The target was the SnoaL-like domain-containing protein from Steccherinum ochraceum.

Target sequence: MSGSTDAPNTPSLQLQAFLRWADAMTVKQDPVALAASVTEDFQYQSLPKSTGLPARDKASFVEYASSLMAMMSDFKSDIHEVIETDDTITVHASGQATSITGALYANEYIIIVHVAKQADGEYKLSSMKEFVDSKGMTEFMAAETKRQQERAAQAAA

Starting minibinder sequence: MPKYFSDPTDDEVARFRRAVRIVVASSDDDDDDDDESDELRDARAKLREMALSVGPQLIAAEFLGR

Predicted starting complex, target first:
């Protein structure tokens, strides 16, 4: 409810752009709101690079996020720290969600975003780098894929 | 329904990605529109319909190096 940091942390216009993205992703779970929160030239990078996940433009990112929203429910996030410099925001956060097979996914992130001021004076995200615990992510996805395949086989029988 | 959690066809992937492109295109244009266009409404519904049949396999291929 209240954050551990109280009223003095009124969000900047730049931070509000990140919070709109987060709301679209985790509360609304709405690809239309998500697309509206980022610039036309938006670039996304999942990190570390050793995961081999591709850099994504806006269309590829919206595709990816839409797929995650369909596979997961009950998204929750907790912002631990925000560091703002000019038009760059660094966020330390944790997140969790429940998969369609009932499994809990939880991870911890460092998210670095750039924001761009729009003609109407509001900000949108122009880039995001999301550094995650890659072992946890990869192991969860492998196990979840197996669980989903097992359910598909049972449904077909 | 029978294709839930199965590999999608090329046509299914194409339709899913078309819906994504419509959503993206609309985001550049739709700041003050009171009503969602018929095209956007259809795209949103298509994304919802196809996400479970297409999305998980696309994600799995990338995460598992397929």
């Amino acid at each position: 409810m209240s954050g551990s940091t109280d009223a003095p942390n009124t969000p900047s216009l730049q931070l509000q752009a990140f919070l709109r993205w987060a709301d679209a992703m985790t509360v609304k779970q709405d690809p239309v709101a998500l697309a509206a929160s980022v610039t036309e030239d938006f670039q996304y990078q999942s990190l570390p690079k050793s995961t081999g996940l591709p850099a994504r433009d806006k269309a590829s990112f919206v595709e990816y996020a839409s797929s995650l929203m369909a596979m997961m429910s009950d998204f929750k996030s907790d912002i631990h720290e925000v560091i703002e410099t000019d038009d760059t925001i660094t966020v330390h956060a944790s997140g969790q969600a429940t998969s369609i097979t009932g499994a809990l996914y939880a991870n911890e992130y460092i998210i670095i975003v750039h924001v761009a001021k729009q003609a109407d004076g509001e900000y949108k995200l122009s880039s995001m780098k999301e550094f995650v615990d890659s072992k946890g992510m990869t192991e969860f996805m492998a196990a979840e894929t197996k669980r989903q395949q097992e359910r598909a086989a049972q449904a077909a029988a | 329904m029978p294709k839930y959690f199965s590999d999608p066809t090329d046509d299914e992937v194409a339709r899913f990605r078309r819906a994504v492109r419509i959503v993206v295109a609309s985001s550049d244009d739709d700041d003050d529109d009171d009503d969602e266009s018929d095209e956007l409404r259809d795209a949103r519904a298509k994304l919802r319909e196809m996400a479970l049949s297409v999305g998980p396999q696309l994600i799995a291929a990338e995460f598992l190096g397929r």

All structures and effects described here were computational predictions, with no experimental confirmation.

Trial 1 made the edit D28K, and predicted binding was unchanged. Binder D28 had formed a salt bridge with target K58 while sitting near the like charge of target E40. Lysine lost the bridge but removed the charge conflict, and binder D30 gained a bridge to target K124. These effects may have cancelled. The starting sequence remained the working design.

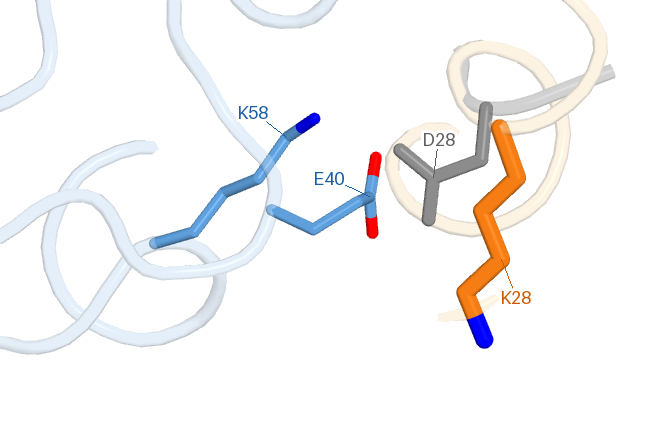
D28K beside target E40 and K58, with the old side chain gray, the new one orange and target residues blue. Here and below, any dashes link polar atoms that lie close in one sampled model; the description keeps to bonds found in a majority of the models.

Trial 2, L64T, was predicted to be neutral and was not kept. The leucine, in the binder's third helix, had packed against target A142, whereas the smaller, polar threonine made no steady contact. That hydrophobic contact apparently contributed little.

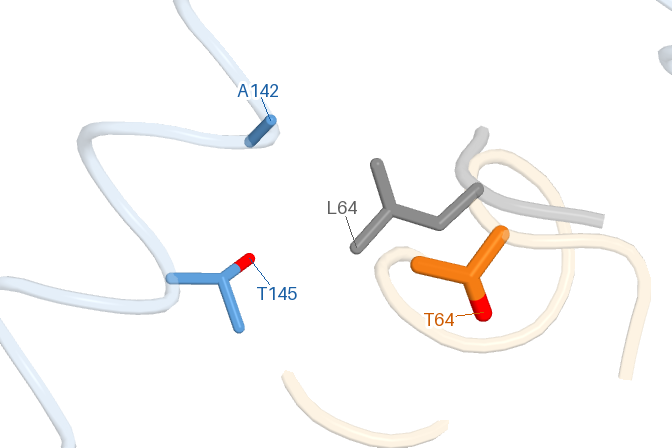
L64T near target A142 and T145.

In trial 3, F5Y/L58V/F63Q reduced predicted binding. Binder Y5 kept the loop's contacts with target Q148 and A152, and position 58 still only grazed the target. Binder F63 had packed against target L53, M137 and M141, but glutamine retained only L53. Putting a polar amide in this hydrophobic patch was the likeliest cost, though it was not tested alone. The edits were dropped.

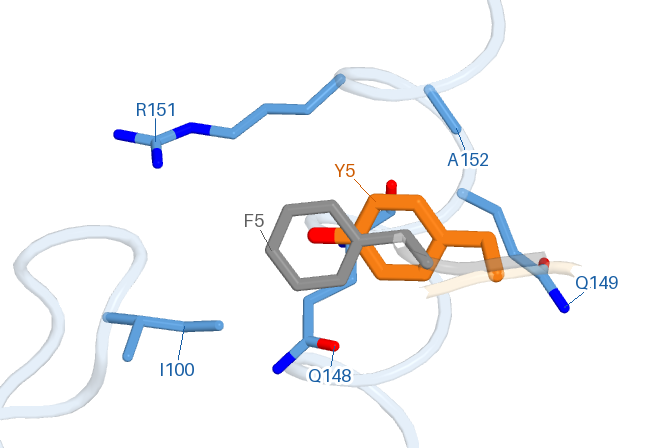
F5Y with target I100, Q148, Q149, R151 and A152.

Trial 4 introduced V23I/D29A/I59L, which was predicted to be beneficial. In the first helix, the larger I23 reached target P31 as well as V32. In the third, L59 kept target Y64, S67 and L68 and added M141, while binder A60 met target T145. Loop position 29 had no steady contact in either form. Fuller hydrophobic packing plausibly explained the gain, and all three edits entered the working design.

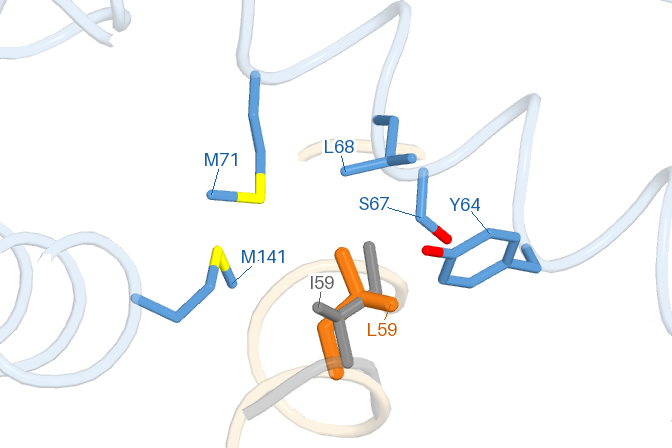
I59L among target Y64, S67, L68, M71 and M141.

With L47F/E62F/F63Y in trial 5, the design was expected to be a much weaker binder. Binder F47 still touched target P31 and S66. F62 gave up the glutamate's salt bridge to target R56, and Y63 lost target M141, although both made backbone hydrogen bonds with R56. The binder shifted, and its L52 left target A70 and I100. The added bulk may not have fitted the original pose. None of the edits was retained.

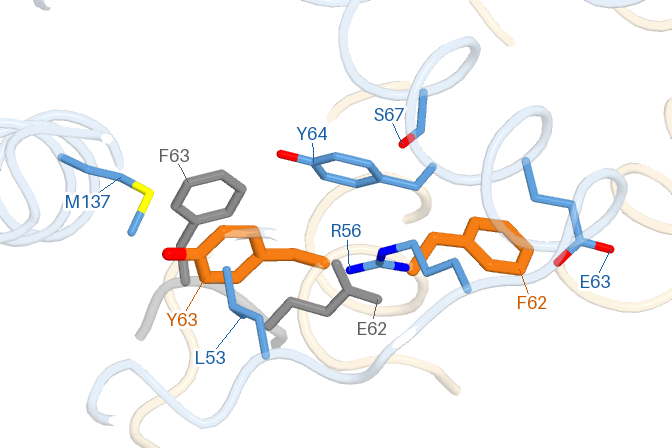
F63Y and E62F near target L53, R56, Y64 and M137, with the old binder laid onto the new pose.

Trial 6 tested K3Q and left predicted binding unchanged. Neither side chain made steady contact from the binder's N-terminal loop, so the charge there seemed unimportant. Binder L59 lost target M141 without evident cost. The working design kept K3.

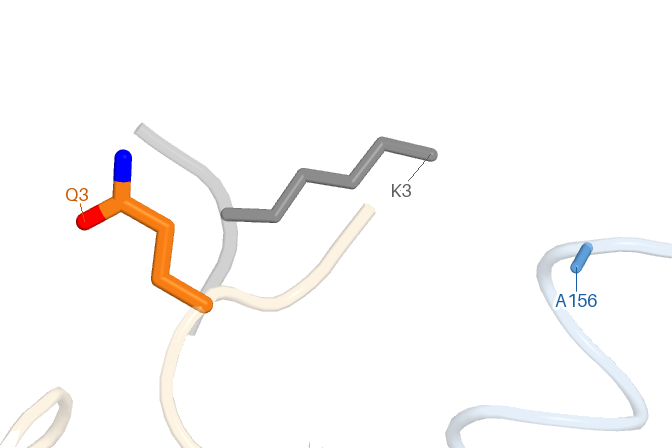
K3Q with target A156.

P56F, in trial 7, improved predicted binding. The proline, near the start of the binder's third helix, had touched only target M71. Phenylalanine kept that contact and extended to target M141, E144, T145 and Q148. Its ring probably covered methionine surface and the nonpolar parts of polar side chains that proline could not reach, outweighing some contacts lost elsewhere. This single edit joined the working design.

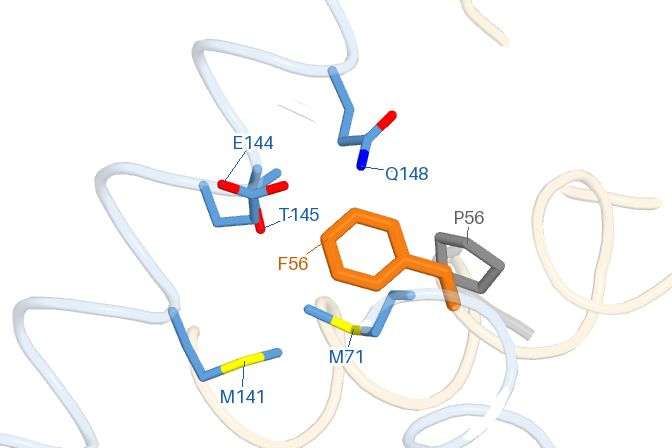
P56F with target M71, M141, E144, T145 and Q148.

Trial 8 combined Y4H/L59F/E62F and was predicted to be deleterious. Binder position 4 made no steady contact before or after. F59 exchanged target L68 for S67, and F62 touched target L53 in place of the glutamate's packing on P54 and salt bridge to R56. Either the lost charge pair or a poorly fitting ring at 59 could have been responsible. The set was discarded.

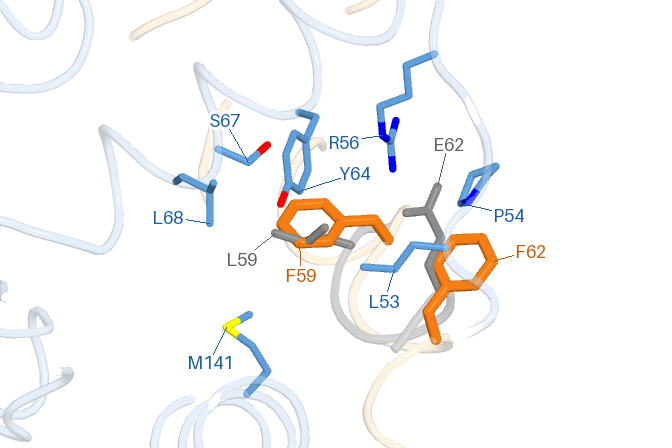
L59F and E62F with target L53, P54, R56, Y64, L68 and M141.

The trial 9 variant, V20S/S26A/D32A, was expected to be a stronger binder. In the first helix, V20 had packed against target A59, V62 and E63. Serine kept E63 and hydrogen-bonded to the A59 backbone, though both it and binder V24 lost target V62. Binder positions 26 and 32 had no steady contacts before or after. The hydrogen bond may have helped, but indirect effects of the alanines could not be excluded. This became the working design.

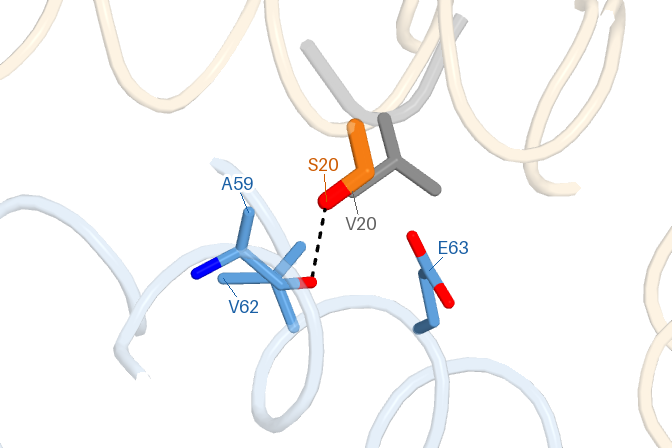
V20S beside target A59, V62 and E63.

Trial 10, Y4M/R21M/S27F, sharply reduced predicted binding and was not carried forward. Binder M4 gained target Q148, and position 21 still only brushed target A59. Binder S27 had packed on target A35 and hydrogen-bonded to K58; phenylalanine lost the bond and spread over target V32, A35 and A36. Binder L59 also lost target M141. A large ring may have been ill suited to the serine's site, despite touching more of the target.

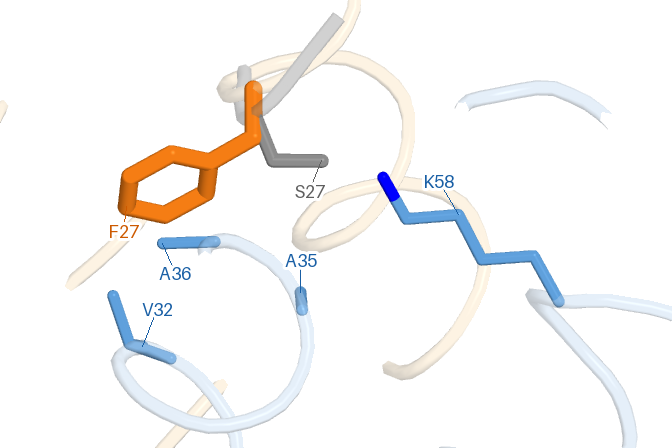
S27F with target V32, A35, A36 and K58.

In trial 11, S20V/V24I/F56S was predicted to be deleterious. Binder V20 and I24 regained target V62, but the hydrogen bond to the A59 backbone disappeared, as did the polar links from binder S27 and D28 to target K58. Serine at 56 touched only target M71, as proline had. Losing the ring's packing probably contributed, consistent with trial 7. The working design stayed as it was.

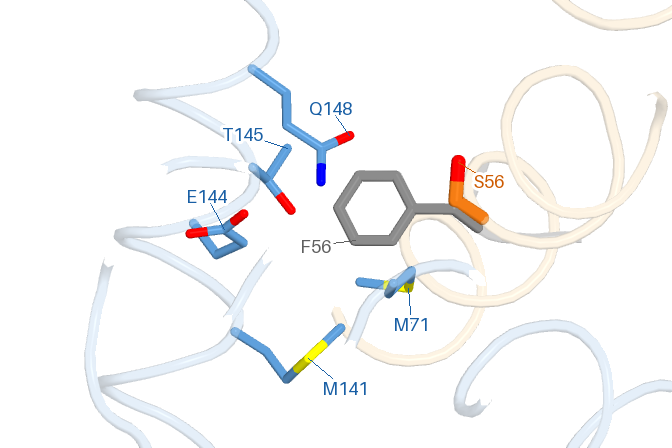
F56S with target M71, M141, E144, T145 and Q148.

For L52F in trial 12, predicted binding was unchanged. The leucine, in the binder's second helix, had packed against target A70, M71 and I100. Phenylalanine kept M71 and traded the others for Q148, apparently an even exchange. A backbone hydrogen bond between binder G55 and target S67 also vanished, suggesting that it was dispensable. L52 was kept.

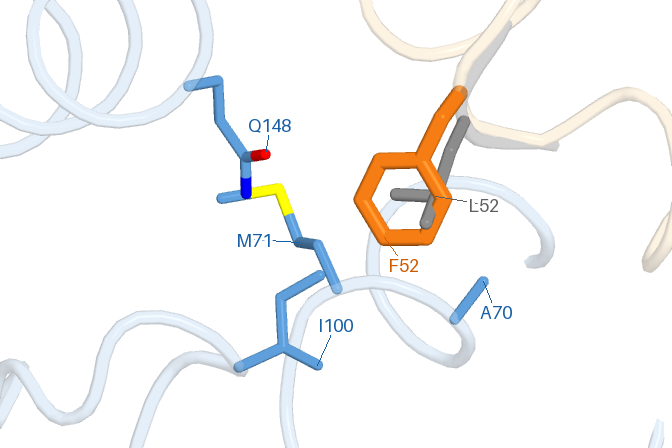
L52F with target A70, M71, I100 and Q148.

Trial 13 made D28E/L59Y/E62D, giving what was expected to be a weaker binder. All three residues kept their partners, including the salt bridges from binder 28 to target K58 and from binder 62 to target R56. Only the G55 hydrogen bond was lost, as in the neutral trial 12, so the contacts did not explain the decline. The edits were set aside.

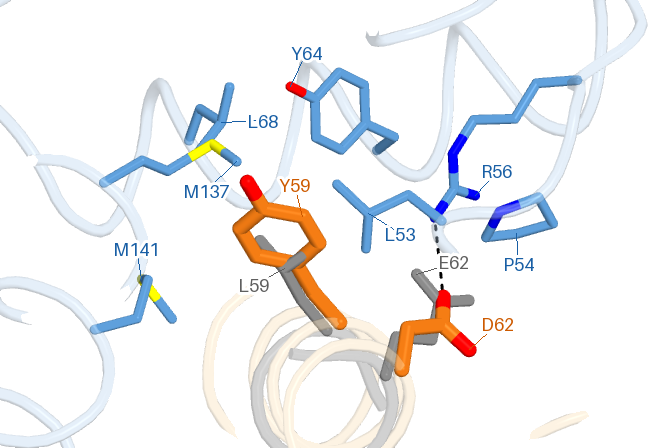
L59Y and E62D with target P54, R56, Y64, L68 and M141.

V24I/F56Y/L59F reduced predicted binding in trial 14. Binder I24 exchanged target K58 for V62, and the hydrogen bonds from binder S20 and S27 were lost. Y56 hydrogen-bonded to target T145 but gave up Q148, while F59 traded target L68 for L53. As in trial 11, isoleucine at 24 coincided with lost polar contacts along the first helix, so its extra bulk may have disturbed them. No edit was adopted.

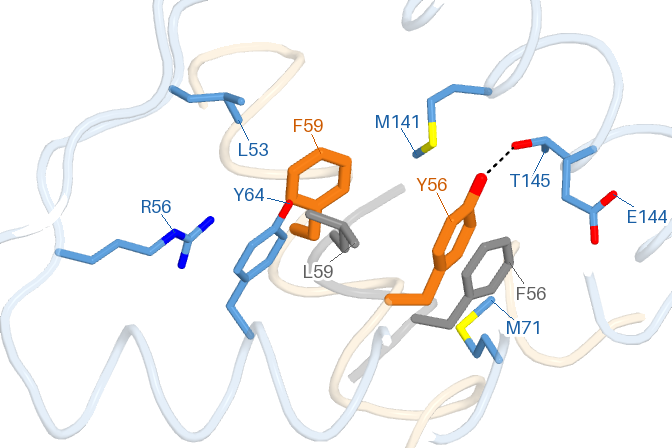
F56Y and L59F with target L53, Y64, M71, M141 and T145.

Trial 15, A51N/L52V/E62Y, was predicted to be strongly deleterious and was dropped. The binder could no longer be placed reliably, so new contacts could not be read. Previously, binder A51 had lain lightly against target S66, S67 and A70, L52 had packed on target A70, M71 and I100, and E62 had paired with target R56. Crowding at 51, a shorter side chain at 52 and the missing charge were all possible causes.

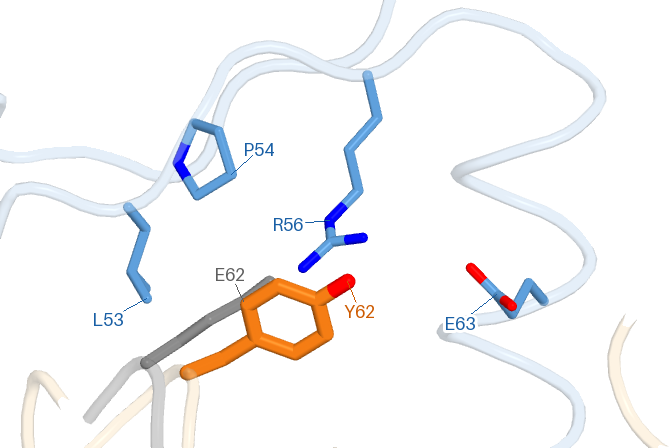
E62Y with target L53, P54, R56 and E63.

In trial 16, R17L/L52M/L64F lowered predicted binding. Binder L17 still packed on target E63 but could not form arginine's salt bridge. M52 lost target A70, F64 added target M141 to A142, and binder L59 lost target L68. The missing charge pair was a plausible cause, though not an isolated one. These edits were not kept.

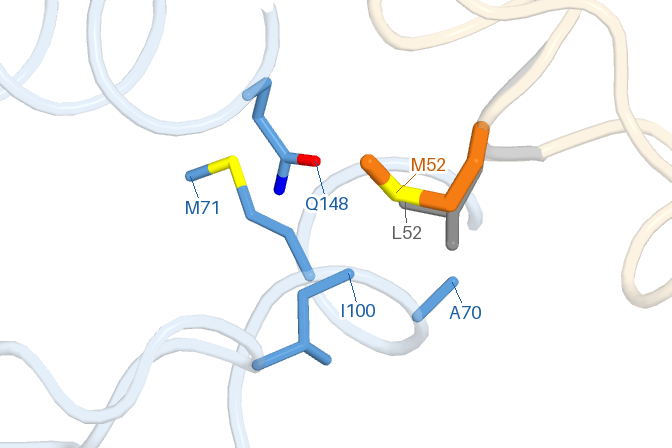
L52M with target A70, M71, I100 and Q148.

The best design overall came from trial 9 and carried V20S/V23I/S26A/D29A/D32A/P56F/I59L. It was expected to be a much stronger binder than the starting design, and its interface was predicted with confidence.

Final sequence: MPKYFSDPTDDEVARFRRASRIIVAASDADDADDDESDELRDARAKLREMALSVGFQLLAAEFLGR

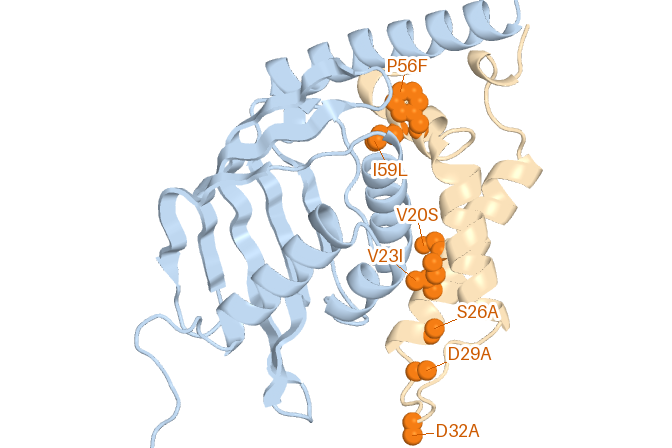
The final complex, with the target pale blue, the binder pale orange and side chains that differ from the start as orange spheres.

The predictions favored a hydrophobic face on the binder's third helix: F56 against target M71, M141, T145 and Q148, L59 against target Y64, L68 and M141, and F63 against target L53, M137 and M141. Only F56 was shown to be beneficial on its own. Binder I23, L40 and L47 covered target P31 and V32, and position 52 accepted leucine or phenylalanine beside target M71.

Around this packing, the predictions favored small hydrogen-bonding side chains at binder 20 and 27, facing target A59 and K58, and complementary charges, with binder R17 against target E63 and binder E62 against target R56. Binder R44 also paired with target D30, but was never varied. Binder positions 3, 28 and 64 tolerated the single edits tried. The changes to avoid, all inferred from combined edits, were aromatic rings at 27, 59 or 62, more polar replacements for F56 or F63, isoleucine at 24, and loss of the charge at 17.